# Nanobody substitutions against a CopG domain protein

The target was a ribbon-helix-helix CopG domain-containing protein from Betaproteobacteria.

Target sequence: MTNYTEEHRVEEDTSDKLRILIEESGLTQNEALARFNRGQARKMALRTLKSYLASRDAKTRINCSDAILERMRKVLRQT

Starting nanobody, numbered sequentially: QVQLQQSGGGLVQAGGSLRLSCAASGRTDRIKAVGWFRQAPGKEREFVGGIYLLSRRTTYADSVRGRFTISRDDAKATVYLQMNSLKPEDTAVYYCATAFFAGSLDDESEYDIWGQGTQVTVSS

In silico complex, binder last:
Amino acid sequence: MTNYTEEHRVEEDTSDKLRILIEESGLTQNEALARFNRGQARKMALRTLKSYLASRDAKTRINCSDAILERMRKVLRQT
Amino acid sequence: QVQLQQSGGGLVQAGGSLRLSCAASGRTDRIKAVGWFRQAPGKEREFVGGIYLLSRRTTYADSVRGRFTISRDDAKATVYLQMNSLKPEDTAVYYCATAFFAGSLDDESEYDIWGQGTQVTVSS
Repeated sequence: MTNYTEEHRVEEDTSDKLRILIEESGLTQNEALARFNRGQARKMALRTLKSYLASRDAKTRINCSDAILERMRKVLRQT
Repeated sequence: QVQLQQSGGGLVQAGGSLRLSCAASGRTDRIKAVGWFRQAPGKEREFVGGIYLLSRRTTYADSVRGRFTISRDDAKATVYLQMNSLKPEDTAVYYCATAFFAGSLDDESEYDIWGQGTQVTVSS
């Protein structure tokens, strides 16, 4: 018996990858952000994270760099 | 602590179908992602497809996209690889692997426990 399987995405952008990373961590955005900010002199604001995660067409959307994605991946792994 | 048992391989004619199974036992609550990889003789092992268990999102290598489908049976802690429209170039040993951290699905280094492998042979 097979359960629902979401169709694959052919073109995932960095924001899609970031969203998936946080979702699969089981943490809320606030919790993930706290982990991201731990030990950082310059802290990311929650509104900035939400802008990275906004839909591609949203006015508040801003680009998420590969460096941001990789840093979030690193800090979420360290749990 | 986590063990994987693969099954479902074999010999099939081109155009045929096979379903591979990857059954997990032990601390299966730790598993966050499952990946399928394959290695043909004389070639590097390559990514086939993967699934994040929480969201059930899947990703596939371009060479199998549209022909292979990953699904999951939560009650049995088993992930399947349904392979349709098989071609001779799909001949390989297929491995399932599990990750305790939901990183990039196509990165071999993200996976913690590997299955024993199962042979798939597609004849022309």

Every structure here, and every gain, loss or lack of change in binding, was a computational estimate rather than a measurement.

## CDR3 and the target's helices

The first step, F101→Y in the nanobody's CDR3, was predicted to be beneficial. The starting design had no reliable binding pose, whereas Y101 rested against target L21, R73 and R77. An aromatic ring can pack on leucine and on arginine's hydrocarbon stem, though these contacts did not reveal what the hydroxyl added. This became the running best.

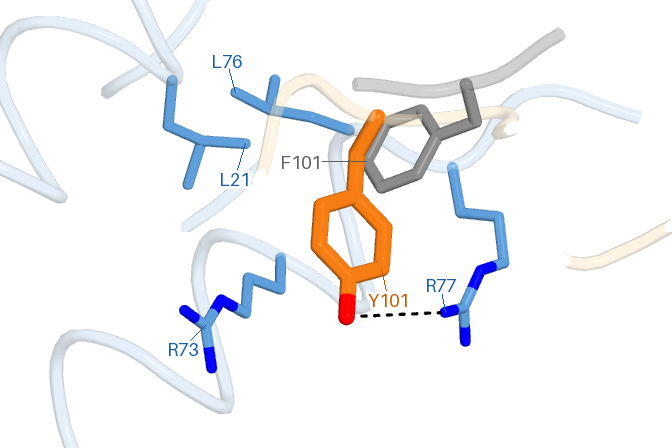
F101→Y beside target L21, R73, L76 and R77, with the old side chain gray, the new one orange and target residues blue. Here and below, any dashes link polar atoms that lie close in one sampled model; the text goes by what most predictions agree on, which may be fewer bonds.

With Y101→I + E110→D, predicted binding was stronger again. I101 kept the tyrosine's partners and also reached target L76, plausibly a good match between aliphatic side chains. The shorter D110 preserved the salt bridge to target R73. The pose shifted, and binder R30 lost a hydrogen bond to the backbone of target Q78. Both substitutions were carried forward, their separate contributions unknown.

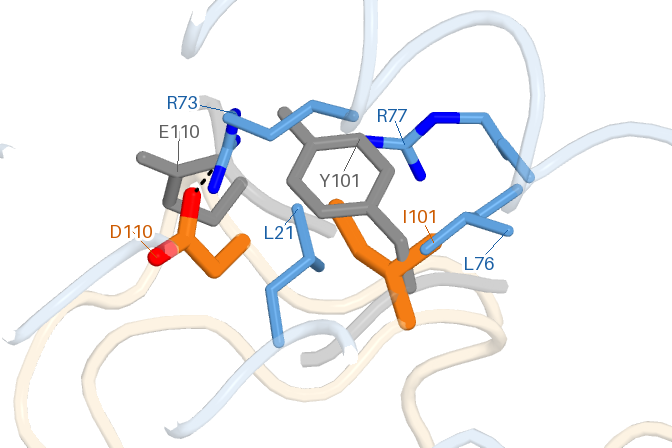
Y101→I + E110→D with target L21, R73, L76 and R77.

I101→R was predicted to destabilize the complex severely, leaving no dependable pose. Isoleucine had sat among target L21, L76, R73 and R77, where a positive charge would probably be both partly buried and repelled. I101 stayed.

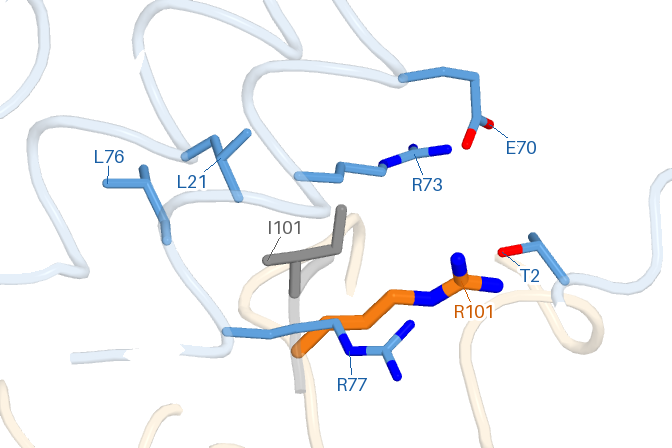
I101→R with target residues including L21, R73, L76 and R77.

Next, A102→P was predicted to bind far worse. Alanine had packed against target E24, and the proline variant could not be placed with confidence. Proline removes a backbone NH and restricts the loop's shape, so it may not have fitted this spot. Alanine was retained.

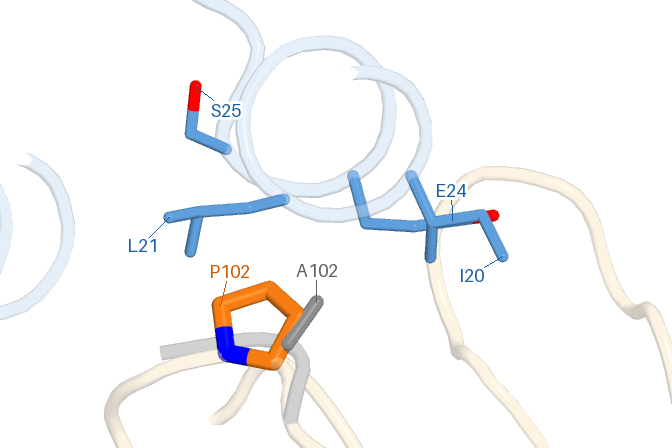
A102→P near target I20, L21, E24 and S25.

## CDR1 and CDR2 around target E24 and S25

Y52→F + R57→K, both in CDR2, was expected to reduce affinity sharply. Binder Y52 had lain against target I20 and E24, while R57 had no consistent partner at this stage. No convincing pose survived. The missing hydroxyl or the missing guanidinium group could have been responsible, and the pair was dropped.

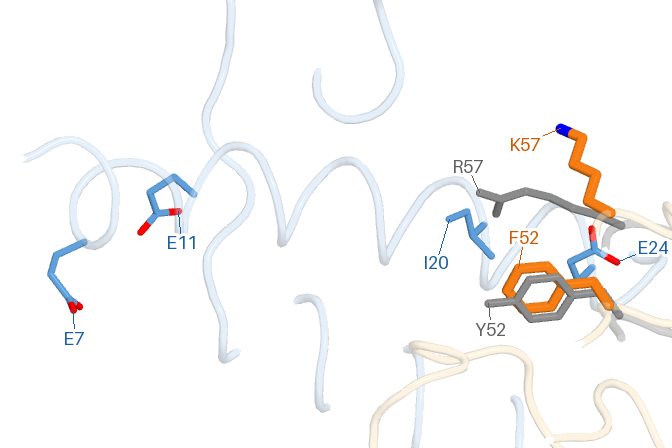
Y52→F + R57→K with target E7, E11, I20 and E24.

S55→V + T59→L was predicted to be strongly deleterious. Binder S55 had hydrogen-bonded to target E24 through both backbone and side chain, whereas T59 had made no lasting contact. Valine has no hydroxyl to offer a carboxylate, which might explain why the pose was lost, although leucine could have contributed. Neither was kept.

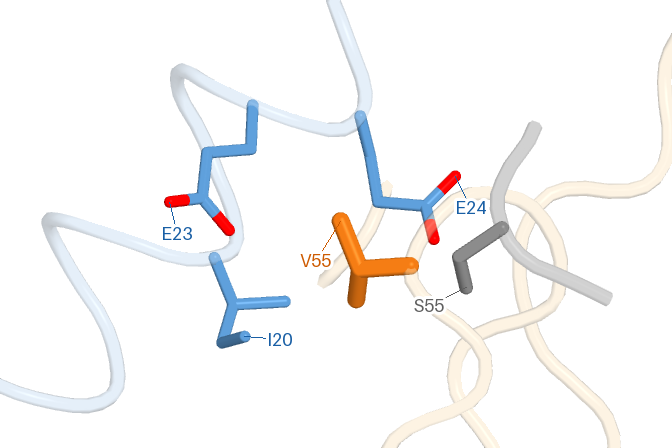
S55→V beside target I20, E23 and E24.

Predicted binding was also much weaker with K32→D + Y52→Q, which was discarded. K32 in CDR1 had packed on target S25, and Y52 on I20 and E24; the variant had no trustworthy pose. Aspartate brought negative charge toward an acidic stretch, and glutamine gave up the ring's packing surface. Either could have done the damage.

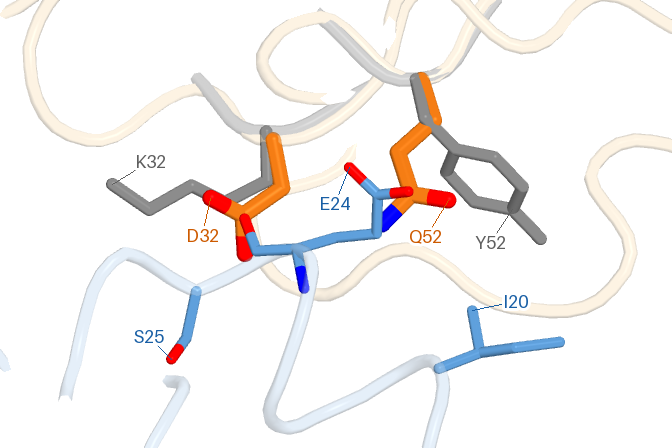
K32→D + Y52→Q laid onto the earlier design's pose, with target I20, E24 and S25.

## The target's N-terminal loop

T58→A + D107→R was predicted to stabilize the complex. Neither original residue had touched the target consistently. In the shifted pose, binder A58 formed backbone-to-backbone hydrogen bonds with target T5 and E7, much as neighbouring strands pair. The smaller side chain may have eased that approach. Binder R107 ended up near target K17, a like-charge pairing that did not explain a gain. The two entered the running best together, so neither could take sole credit.

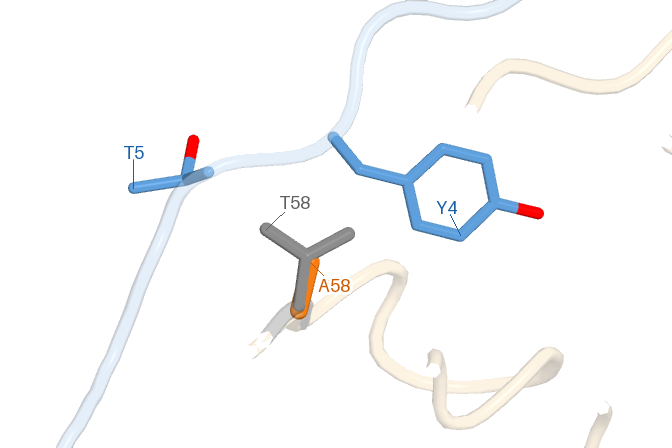
T58→A with target Y4 and T5, the old binder laid onto the new pose.

T59→S was predicted to be neutral. Binder T59 now grazed target E7 and H8, and serine grazed only E7. Threonine's methyl group apparently contributed little, and the running best was unchanged.

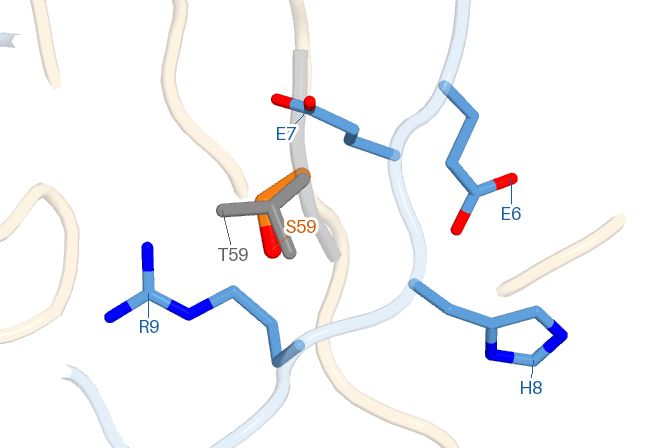
T59→S beside target E6, E7, H8 and R9.

T59→Y likewise left predicted binding about the same and was not adopted. The ring packed against target E7 and R9, but binder R30 lost its contact with target T79. The gain and the loss may have cancelled.

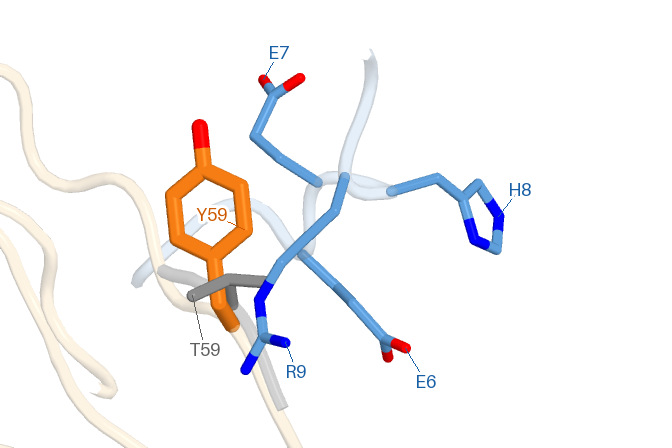
T59→Y beside target E6, E7, H8 and R9.

T59→I was expected to enhance affinity. Like tyrosine, isoleucine packed on target E7 and R9 and cost R30 its contact with T79. This time, however, other contacts appeared: framework F47 packed on target R9, while in CDR3, D106 formed a salt bridge with R9 and S104 hydrogen-bonded to target E12. A compact hydrophobic side chain perhaps let R9 settle against these neighbours in a way that serine and tyrosine did not. I59 joined the running best.

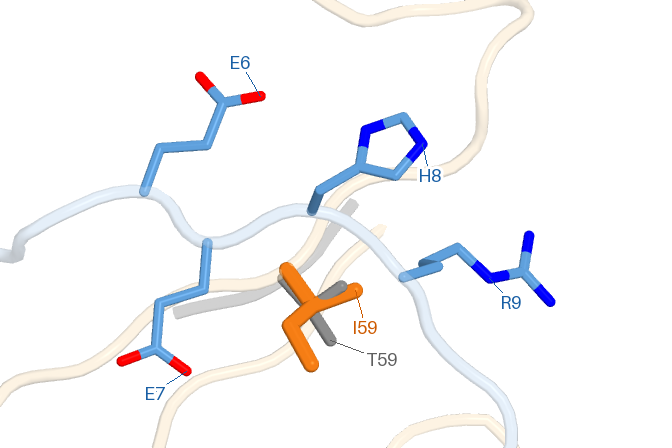
T59→I beside target E6, E7, H8 and R9.

## CDR3 at target R73 and E24

D110→W was predicted to bind far worse, with no credible pose. Binder D110 had formed a salt bridge with target R73, as glutamate had before it. Tryptophan removed the charge and added considerable bulk, suggesting that this position suited an acid. D110 remained.

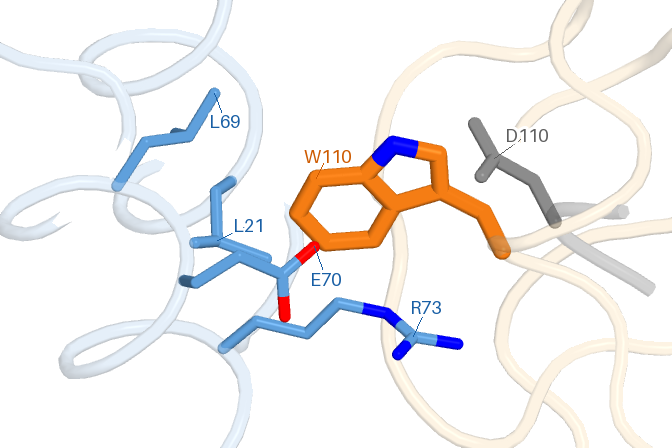
D110→W near target L21, L69, E70 and R73.

A102→D was predicted to destabilize the complex greatly and was also set aside. Where alanine had packed on target E24, aspartate would have put one carboxylate beside another, and no reliable pose emerged. Together with the proline result, this suggested a snug site with little tolerance for charge or altered shape.

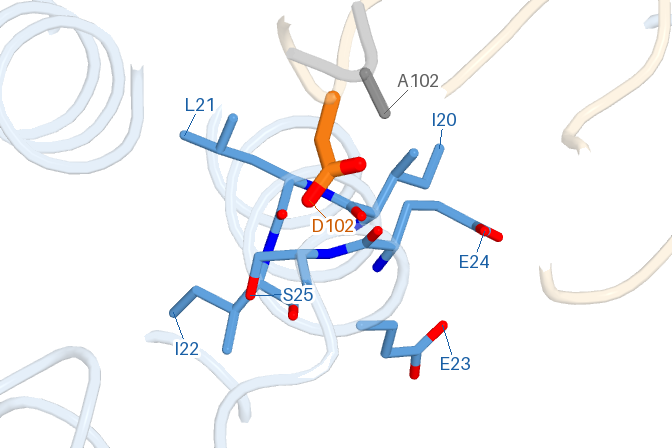
A102→D laid onto the earlier design's pose, with target I20 through S25.

## CDR2 and the flanking loops

For R57→Y, predicted binding was far weaker. Although it had lacked a partner earlier, binder R57 by now packed on target E7 and formed salt bridges with E7 and E24, linking the N-terminal loop to the helix. Neutral tyrosine could not replace those charge pairs, a likely reason the model no longer settled on a pose. Arginine stayed.

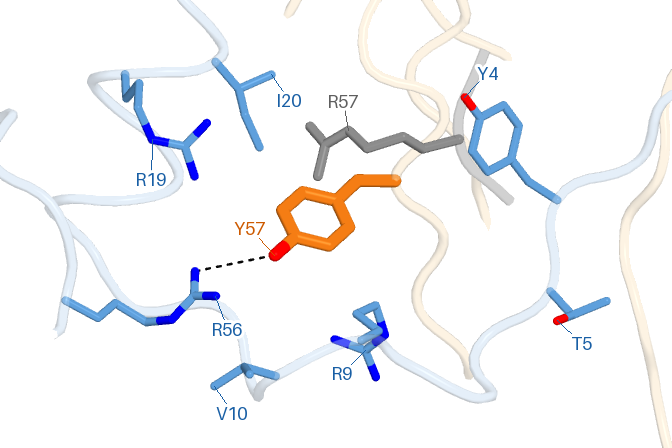
R57→Y with target residues including Y4, T5, R9 and I20.

R30→K + Y52→G was predicted to be highly deleterious. Binder R30 had rested on target Q78, and Y52 on I20 and E24; the variant could not be confidently positioned and was dropped. Glycine removed an entire packing ring, making it the likelier culprit. However, Y52 was never changed alone, so its importance remained an inference.

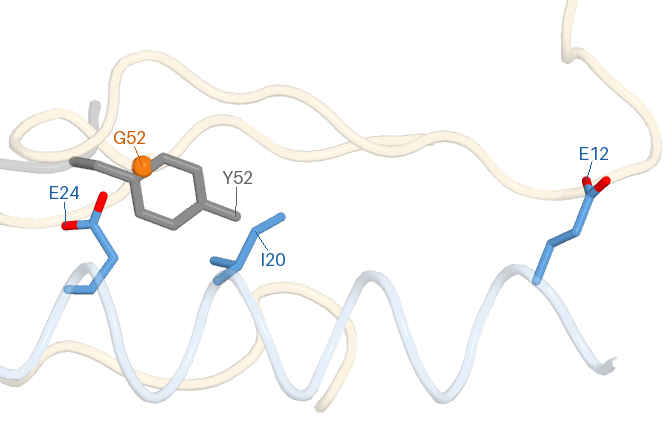
Y52→G beside target E12, I20 and E24.

R56→K + F100→I was predicted to bind better. Binder K56 reproduced arginine's packing on target T2 and Y4 and its backbone hydrogen bond with T5. I100 packed against target R77, which phenylalanine had only brushed, so the branched side chain may have fitted the arginine's stem more closely. Binder R30 gained a hydrogen bond to the R77 backbone, while I59 lost its packing on E7. Both substitutions were kept, though their effects were not separated.

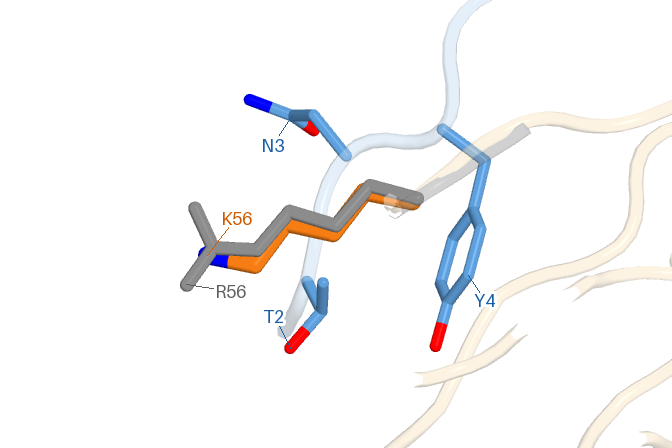
R56→K beside target T2, N3 and Y4.

## What this target wants from a binder

The best design overall carried R56→K + T58→A + T59→I + F100→I + Y101→I + D107→R + E110→D. It had a confidently modelled interface and was predicted to bind far better than the start.

Final nanobody: QVQLQQSGGGLVQAGGSLRLSCAASGRTDRIKAVGWFRQAPGKEREFVGGIYLLSKRAIYADSVRGRFTISRDDAKATVYLQMNSLKPEDTAVYYCATAIIAGSLDRESDYDIWGQGTQVTVSS

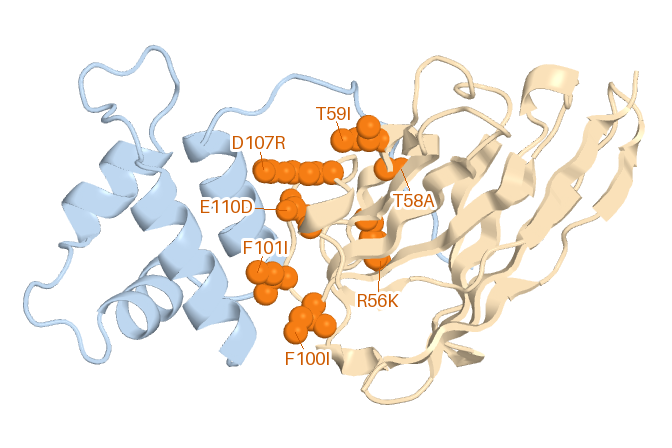
The final complex, with the target pale blue, the binder pale orange and side chains that differ from the start as orange spheres.

On the helical patch of target L21, R73, L76 and R77, the predictions favored hydrophobic packing flanked by acids: binder I100 and I101, with D110 pairing with R73 and D112 with R77. Around target E24, they favored keeping a small A102, a hydrogen-bonding S55, an aromatic Y52 and a positive R57, although the evidence for S55 and Y52 came from paired substitutions.

Along the target's N-terminal loop, the favored design used backbone pairing through binder K56 and A58, a compact hydrophobic I59 against target R9, and an acidic D106 to meet that arginine's charge. The framework added contacts with target M1, T2, Y4, E6 and R9.

The predictions argued against a positive charge at binder position 101, proline or an acid at 102, and aromatic replacements for the salt-bridging residues at 57 and 110.